Engineer: The target is a ferrous iron transporter FeoA-like domain-containing protein from Marispirochaeta.

Target sequence: MESGINHPDHQLISLADVPPGAEVRIRSLRGGRGMRQRLLDLGVVPGEKIRVIRGGRGMPHVLMVKTSKIMLGHGIVRHILVSLSSSEDPPEEQN

Starting antibody Fv, heavy (HC) and light (LC) chains each numbered sequentially: VH: QVQLQESGPGLVAPSQSLSITCTVSGFSLTDHNVNWVRQPPGKGLEWLGMIKKSGSTYYNSALKSRLSISKDNSKSQVFLKMNSLHTDDTARYYCARTTNRIMSYWGQGTTVTVSS VL: DIVLTQSPASLSASVGETVTITCRASGNLENYLAWYQQKQGKSPQLLVYYGRFLADGVPSRFSGSGSGTQYSLKINSLQPDDFGSYYCQHSGSKSWTFGGGTKLEIK

This is the structural model for those sequences.
């Protein structure tokens, strides 16, 4: 039926693997209750759109969440599952 | 369902201009970027340019002087214009929707032949 | 502008073999590298995005790898349906480019 259409919009990937400049939607937060609550307090919540400003494998990530930049270590970002958003190509001023 | 469909002139004479329309459905041009790609017969894919949801345009540097991309959001149409055609511009022309720099939805393409 | 050098330009292989196609870049791609399959007479179809993720519906015998300036597409246990052309593609912030392509013919 739709098996011949190759579209990544529905796929979940770790935020740790998202290149700088991509804008993604948070789908789930893995990890213990304390880490999830801390992420929620920072605005990292399921359904929220975020943009990766800086990052790389094994490196801290700088995220834009609403109007604030936050930095998360690799040990945290690898527990954040995201999906790609069809409406969010990165802004042009990103390097 | 996301769809893109290219419509073009088929046959065009050298030195004239080419106009191709990409009609889209299943998404809004205010939410997504669109790219243009061509493929000469028996050859590889060549990126021509893109128009972003904002309306900003970027072009293949080798072709920039001859290309213009525009859109009409209310008609769900993206337009490619290429001036000063050569026989080397004979190709199949595609439009594609982009998600986070990924071209995942392609039109079927339309063939343009540039011949005397 | 980034230049992508794809190799080999063509190759023939038998069903069941494993093949690898490489894409070398003139500069760091930051994993904005995709692989497309194009069967004769058809539009290109996405296989791999961000260097290593399979698009939905792509068989697991395909895999992407690499980083920086060198990327590879591997096809395990080649099937008759796999013949056609393969392209790598870089998505820069303002300029995009394709590799020269690899034509895969089944013996």
């Amino acid at each position: 039926m739709e098996s011949g259409i190759n579209h990544p919009d529905h796929q979940l990937i770790s935020l740790a693997d998202v290149p700088p400049g991509a804008e993604v939607r948070i789908r789930s937060l893995r990890g213990g209750r304390g880490m999830r609550q801390r992420l929620l307090d920072l605005g990292v919540v399921p359904g929220e759109k975020i943009r990766v400003i800086r990052g790389g494998r094994g490196m801290p990530h700088v995220l834009m969440v609403k109007t604030s930049k936050i930095m998360l270590g690799h040990g945290i970002v690898r527990h954040i599952l995201v999906s790609l958003s069809s409406s969010e190509d990165p802004p042009e001023e990103q390097n | 369902q996301v769809q893109l469909q290219e419509s073009g002139p088929g046959l065009v004479a050298p030195s004239q201009s080419l106009s191709i329309t990409c009609t889209v459905s299943g998404f809004s041009l205010t939410d997504h970027n669109v790219n243009w790609v061509r493929q000469p017969p028996g050859k590889g894919l060549e990126w021509l340019g893109m128009i972003k949801k904002s309306g900003s345009t970027y072009y293949n540097s080798a072709l920039k002087s001859r290309l213009s991309i525009s859109k009409d959001n209310s008609k769900s149409q993206v337009f490619l214009k290429m001036n000063s055609l050569h026989t080397d511009d004979t190709a199949r022309y595609y439009c594609a929707r982009t998600t986070n720099r990924i071209m995942s939805y392609w039109g079927q393409g339309t063939t343009v032949t540039v011949s005397s | 502008d980034i230049v992508l050098t794809q190799s080999p330009a063509s190759l023939s292989a038998s069903v069941g073999e494993t093949v690898t196609i490489t894409c070398r870049a003139s500069g760091n791609l930051e994993n904005y590298l995709a692989w497309y399959q194009q069967k004769q007479g058809k539009s290109p179809q996405l296989l791999v995005y961000y260097g290593r993720f399979l698009a939905d519906g792509v068989p697991s015998r395909f895999s992407g790898s690499g980083s920086g300036t060198q990327y590879s597409l591997k096809i395990n246990s080649l099937q008759p349906d796999d013949f056609g052309s393969y392209y790598c593609q870089h998505s820069g912030s303002k300029s995009w480019t394709f590799g020269g392509g690899t034509k895969l013919e089944i013996k």

Analyst: All structures and binding outcomes here are predicted from modeled complexes, not measured.

Engineer: What does HC N100K do? Asn100, in CDR-H3, rests against target Ala22 and hydrogen-bonds to the backbone of target Glu23.

Analyst: Predicted binding is much weaker, and no reliable pose emerges. A long, charged lysine probably cannot reproduce the compact amide's fit against the backbone.

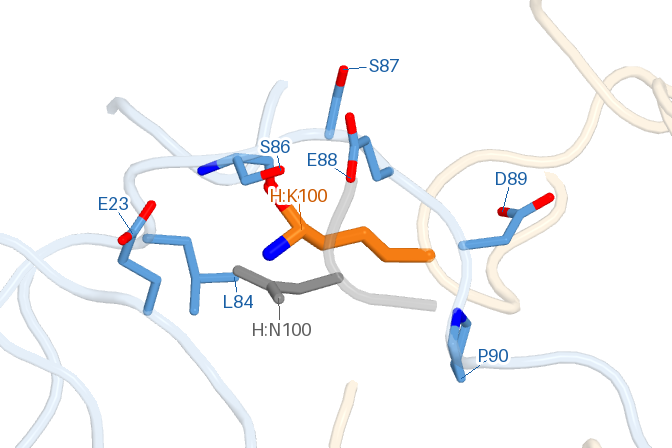
HC N100K near target Glu23, Leu84 and Asp89, with the old side chain gray, the new one orange and target residues blue. These views use one predicted model apiece and draw its polar contacts as dashes; the text follows the consensus of the predictions, so the two can differ.

Engineer: And HC R101V? The backbone of Arg101 hydrogen-bonds to target Asp89.

Analyst: That is computed to be strongly unfavorable, leaving the pose uncertain. Valine could offer the same backbone bond, so the contacts don't explain it.

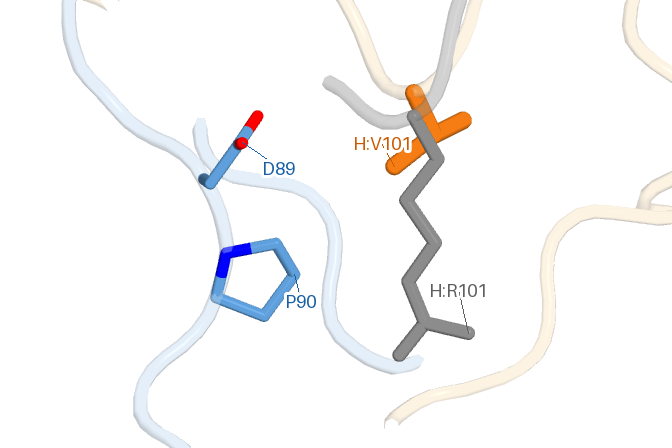
HC R101V laid onto the earlier pose, near target Asp89 and Pro90.

Engineer: In CDR-H1, Asp31 only grazes target Ser87 and Glu88. What about HC D31G?

Analyst: Predicted binding is essentially unchanged. The pose shifts and glycine makes no lasting contact, suggesting that the aspartate contributes little. The starting design remains the current lead.

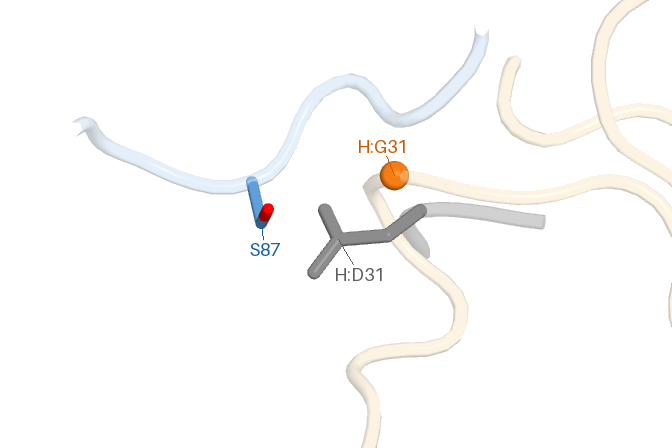
HC D31G near target Ser87.

Engineer: HC S104M changes a CDR-H3 serine that lies against target Pro8 and bonds through its backbone to target His7.

Analyst: The variant has weaker predicted binding and no dependable pose. There may be too little room for methionine here.

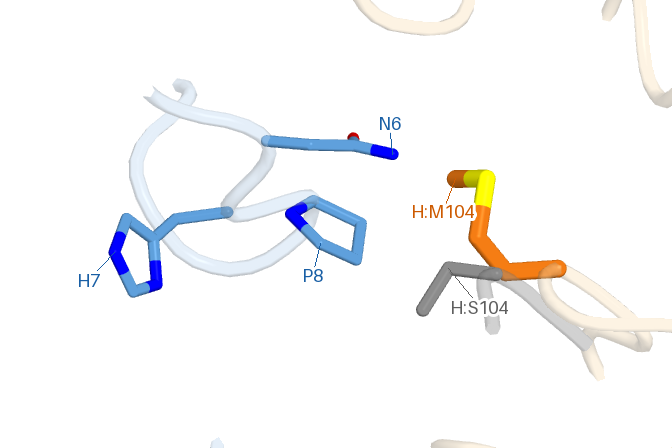
HC S104M with target Asn6, His7 and Pro8.

Engineer: Asn33 in CDR-H1 has no stable contact with the target. How does HC N33R fare?

Analyst: Predicted binding weakens sharply, and the complex cannot be placed with confidence. No lost contact accounts for this, though arginine's bulk might crowd neighboring loops.

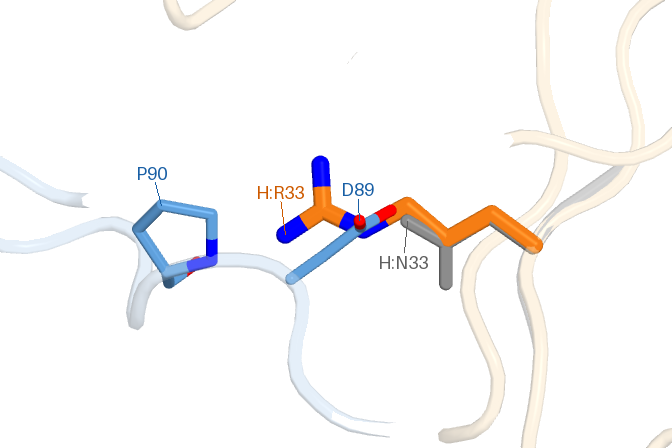
HC N33R laid onto the earlier pose, near target Asp89 and Pro90.

Engineer: What about HC T99I, in CDR-H3, where threonine touches target Ser85?

Analyst: Predicted binding is stronger, making this the current lead. Ile99 keeps that contact and also reaches target Asp9 and Leu84. It is branched like threonine but larger and nonpolar, so it likely fills the space beside the leucine better.

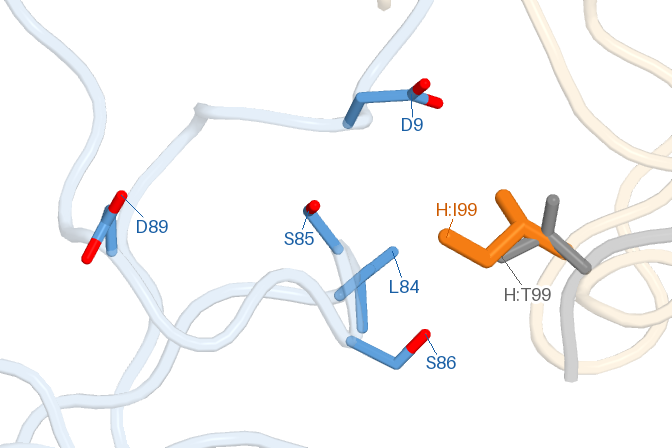
HC T99I with target Asp9, Leu84 and Ser85.

Engineer: In CDR-L2, the backbone of Leu54 hydrogen-bonds to target Gln11. Does LC L54Q matter?

Analyst: It is computed to be about neutral, so the current lead keeps leucine. Glutamine makes the same backbone bond, and the side chain seems to matter little.

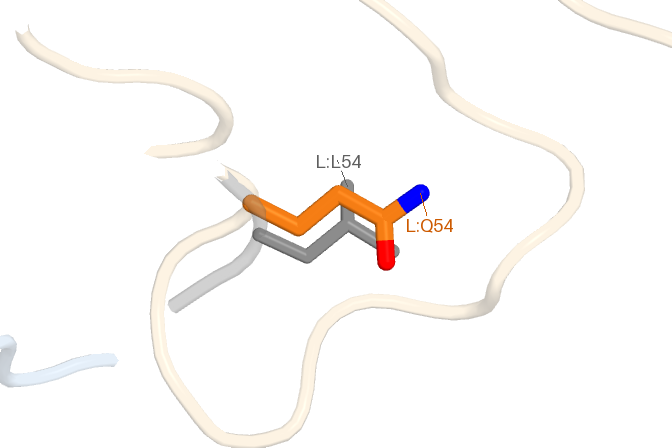
LC L54Q, with no target residue close enough to draw.

Engineer: HC Y105D replaces a CDR-H3 tyrosine that leans on target His7.

Analyst: The mutation is computed to be unfavorable. Asp105 hydrogen-bonds to that histidine, but HC Arg97 loses its salt bridge to target Asp9, and HC Ile99 loses contact with target Leu84 and Ser85. The ring may help position the loop, and a new negative charge could disturb the salt bridge.

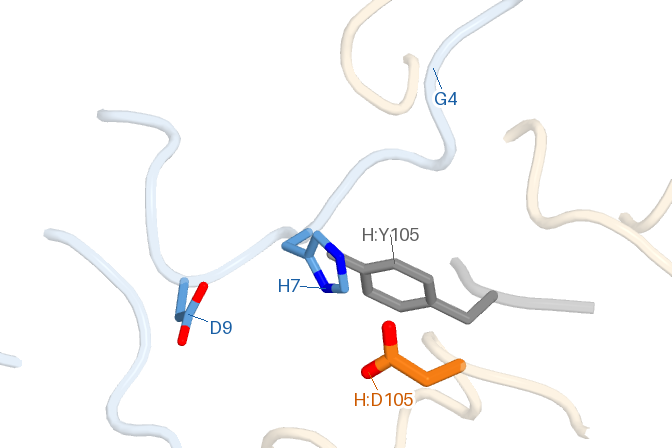
HC Y105D with target Gly4, His7 and Asp9.

Engineer: And HC N100L? In the current lead, Asn100 hydrogen-bonds to the backbone of target Glu23 and Leu84.

Analyst: Far weaker binding is predicted, without a trustworthy pose. Leucine is similar in size but has no side-chain hydrogen-bonding groups, which suggests the amide itself matters.

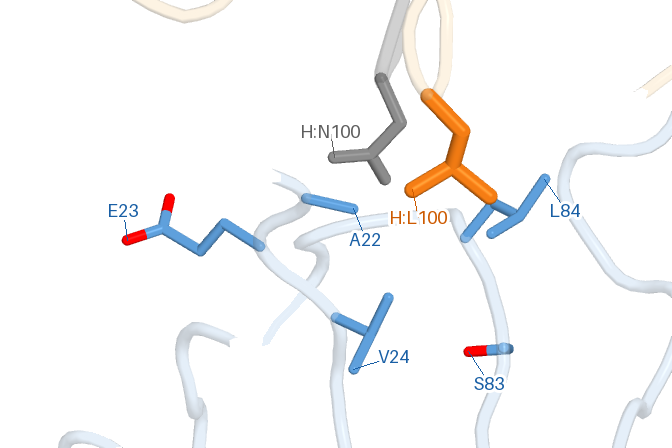
HC N100L laid onto the earlier pose, near target Ala22, Glu23 and Leu84.

Engineer: Tyr50 in CDR-L2 sits against target Ile13, Pro19 and Leu84. What happens with LC Y50R?

Analyst: It is computed to be highly unfavorable, and no clear pose forms. That patch is hydrophobic, so it probably suits an aromatic ring much better than a charged group.

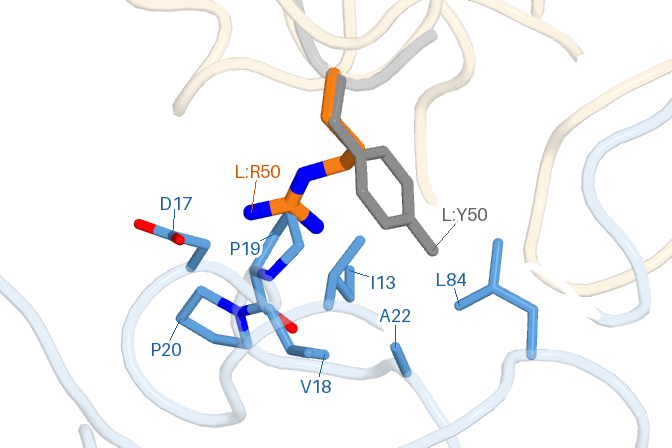
LC Y50R laid onto the earlier pose, near target Ile13, Pro19 and Leu84.

Engineer: What about HC I99P? Ile99 contacts target Asp9, Leu84 and Ser85.

Analyst: Predicted binding is much weaker than for the current lead, and the pose is unresolved. Proline lacks isoleucine's reach and restricts the backbone, possibly distorting CDR-H3.

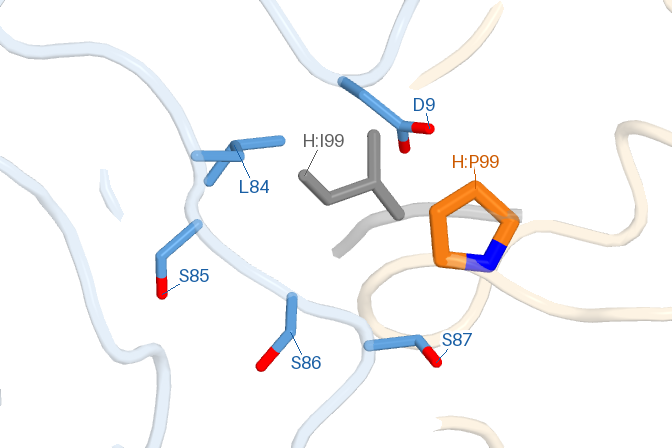
HC I99P with target Asp9, Leu84 and Ser85.

Engineer: LC A55V alters a CDR-L2 alanine that touches target Asn6.

Analyst: This variant has stronger predicted binding and becomes the current lead. Val55 touches both target Asn6 and His7, and HC Ser104 gains a hydrogen bond to that histidine. Meanwhile, HC Ile102 loses contact with target Pro8, and LC Leu46 loses its backbone bond to target Asn6. The extra bulk may seat the target's N-terminal loop better overall.

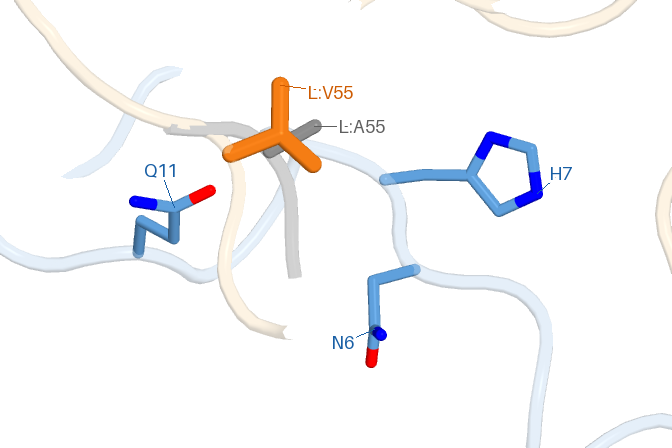
LC A55V with target Asn6, His7 and Gln11.

Engineer: Nearby, Phe53 rests on target Ile13 and Asp17. How does LC F53I compare?

Analyst: It is computed to be favorable and joins the current lead. Ile53 touches the same residues, so the contacts alone don't show why. A smaller branched side chain may fit more snugly than the ring.

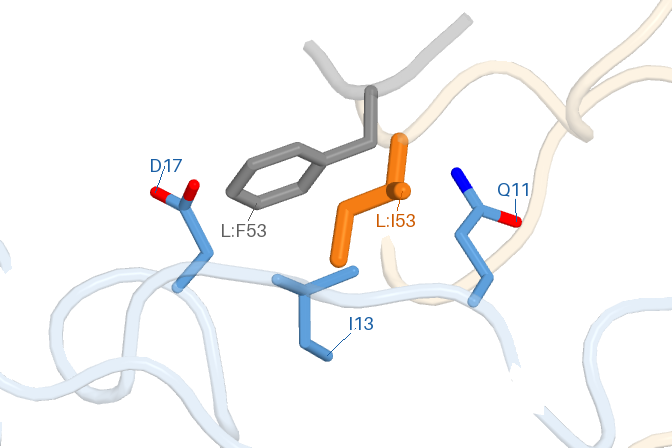
LC F53I with target Gln11, Ile13 and Asp17.

Engineer: What does HC N100K do in this background? Asn100 now hydrogen-bonds to the backbone of target Glu23 and Ser85 and touches target Leu84.

Analyst: Again, predicted binding is far weaker. Lys100 forms salt bridges with target Glu23 and Asp89, still touches target Leu84, and bonds through its backbone to target Glu88. But the asparagine's hydrogen bonds disappear, as does the one HC Ser104 had gained to target His7. The salt bridges apparently cannot compensate.

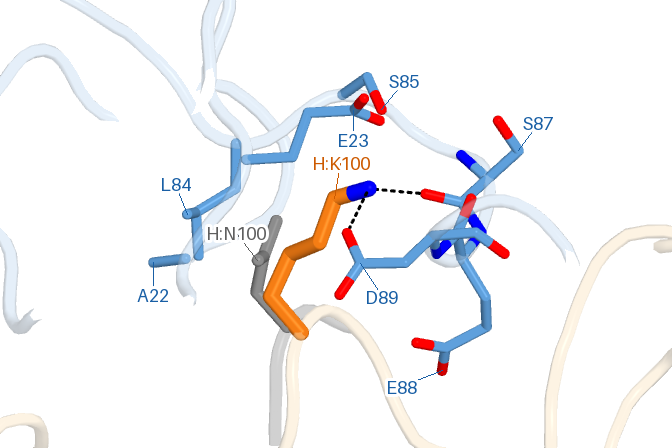
HC N100K with target Glu23, Leu84, Glu88 and Asp89.

Engineer: And HC T98D? Thr98, in CDR-H3, makes no persistent contact with the target.

Analyst: Predicted binding stays about level. Aspartate makes no lasting contact either, and the mutation is not kept.

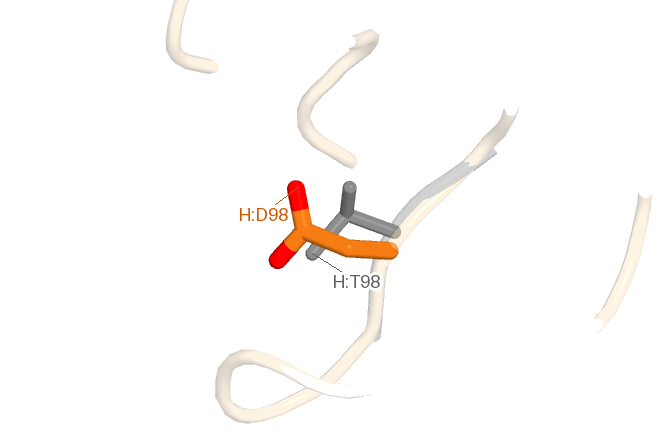
HC T98D, with no target residue near enough to draw.

Engineer: Which design comes out best overall?

Analyst: The one carrying HC T99I + LC A55V + LC F53I. Its predicted binding is much stronger than the starting design's, and its interface is modeled with confidence.

Final sequences: VH: QVQLQESGPGLVAPSQSLSITCTVSGFSLTDHNVNWVRQPPGKGLEWLGMIKKSGSTYYNSALKSRLSISKDNSKSQVFLKMNSLHTDDTARYYCARTINRIMSYWGQGTTVTVSS VL: DIVLTQSPASLSASVGETVTITCRASGNLENYLAWYQQKQGKSPQLLVYYGRILVDGVPSRFSGSGSGTQYSLKINSLQPDDFGSYYCQHSGSKSWTFGGGTKLEIK

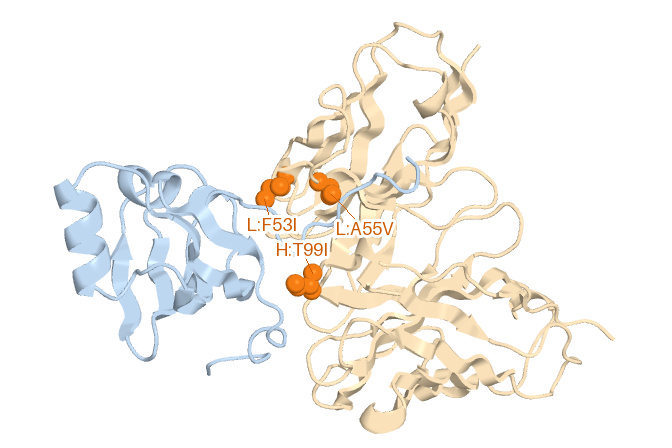
The final complex, with the target pale blue, the binder pale orange and side chains that differ from the start as orange spheres.

Engineer: So what does this target want from a binder?

Analyst: The predictions favor an interface carried mainly by CDR-H3 and CDR-L2, with modest nonpolar side chains where the chains pack together: HC Ile99 against target Leu84 to Ser86, LC Val55 against target His7, and LC Ile53 against target Ile13. They also favor keeping the rings of LC Tyr50, on target Pro19 and Leu84, and HC Tyr105, on target His7.

Among polar residues, they favor the amide of HC Asn100 for bonding to the target's backbone, a small serine at HC 104, and arginine over valine at HC 101. The final model also retains salt bridges from HC Arg97 to target Asp9 and LC Arg52 to target Asp17, plus hydrogen bonds from LC Tyr32 to the backbone of target Pro20 and Ala22, though these positions are untested. HC 31, HC 98 and LC 54 tolerate the mutations tried.

The predictions argue against proline at HC 99, bulky replacements at HC 33 or 104, charges in place of the tyrosines at LC 50 and HC 105, and trading HC Asn100 for leucine or lysine, even when new salt bridges result.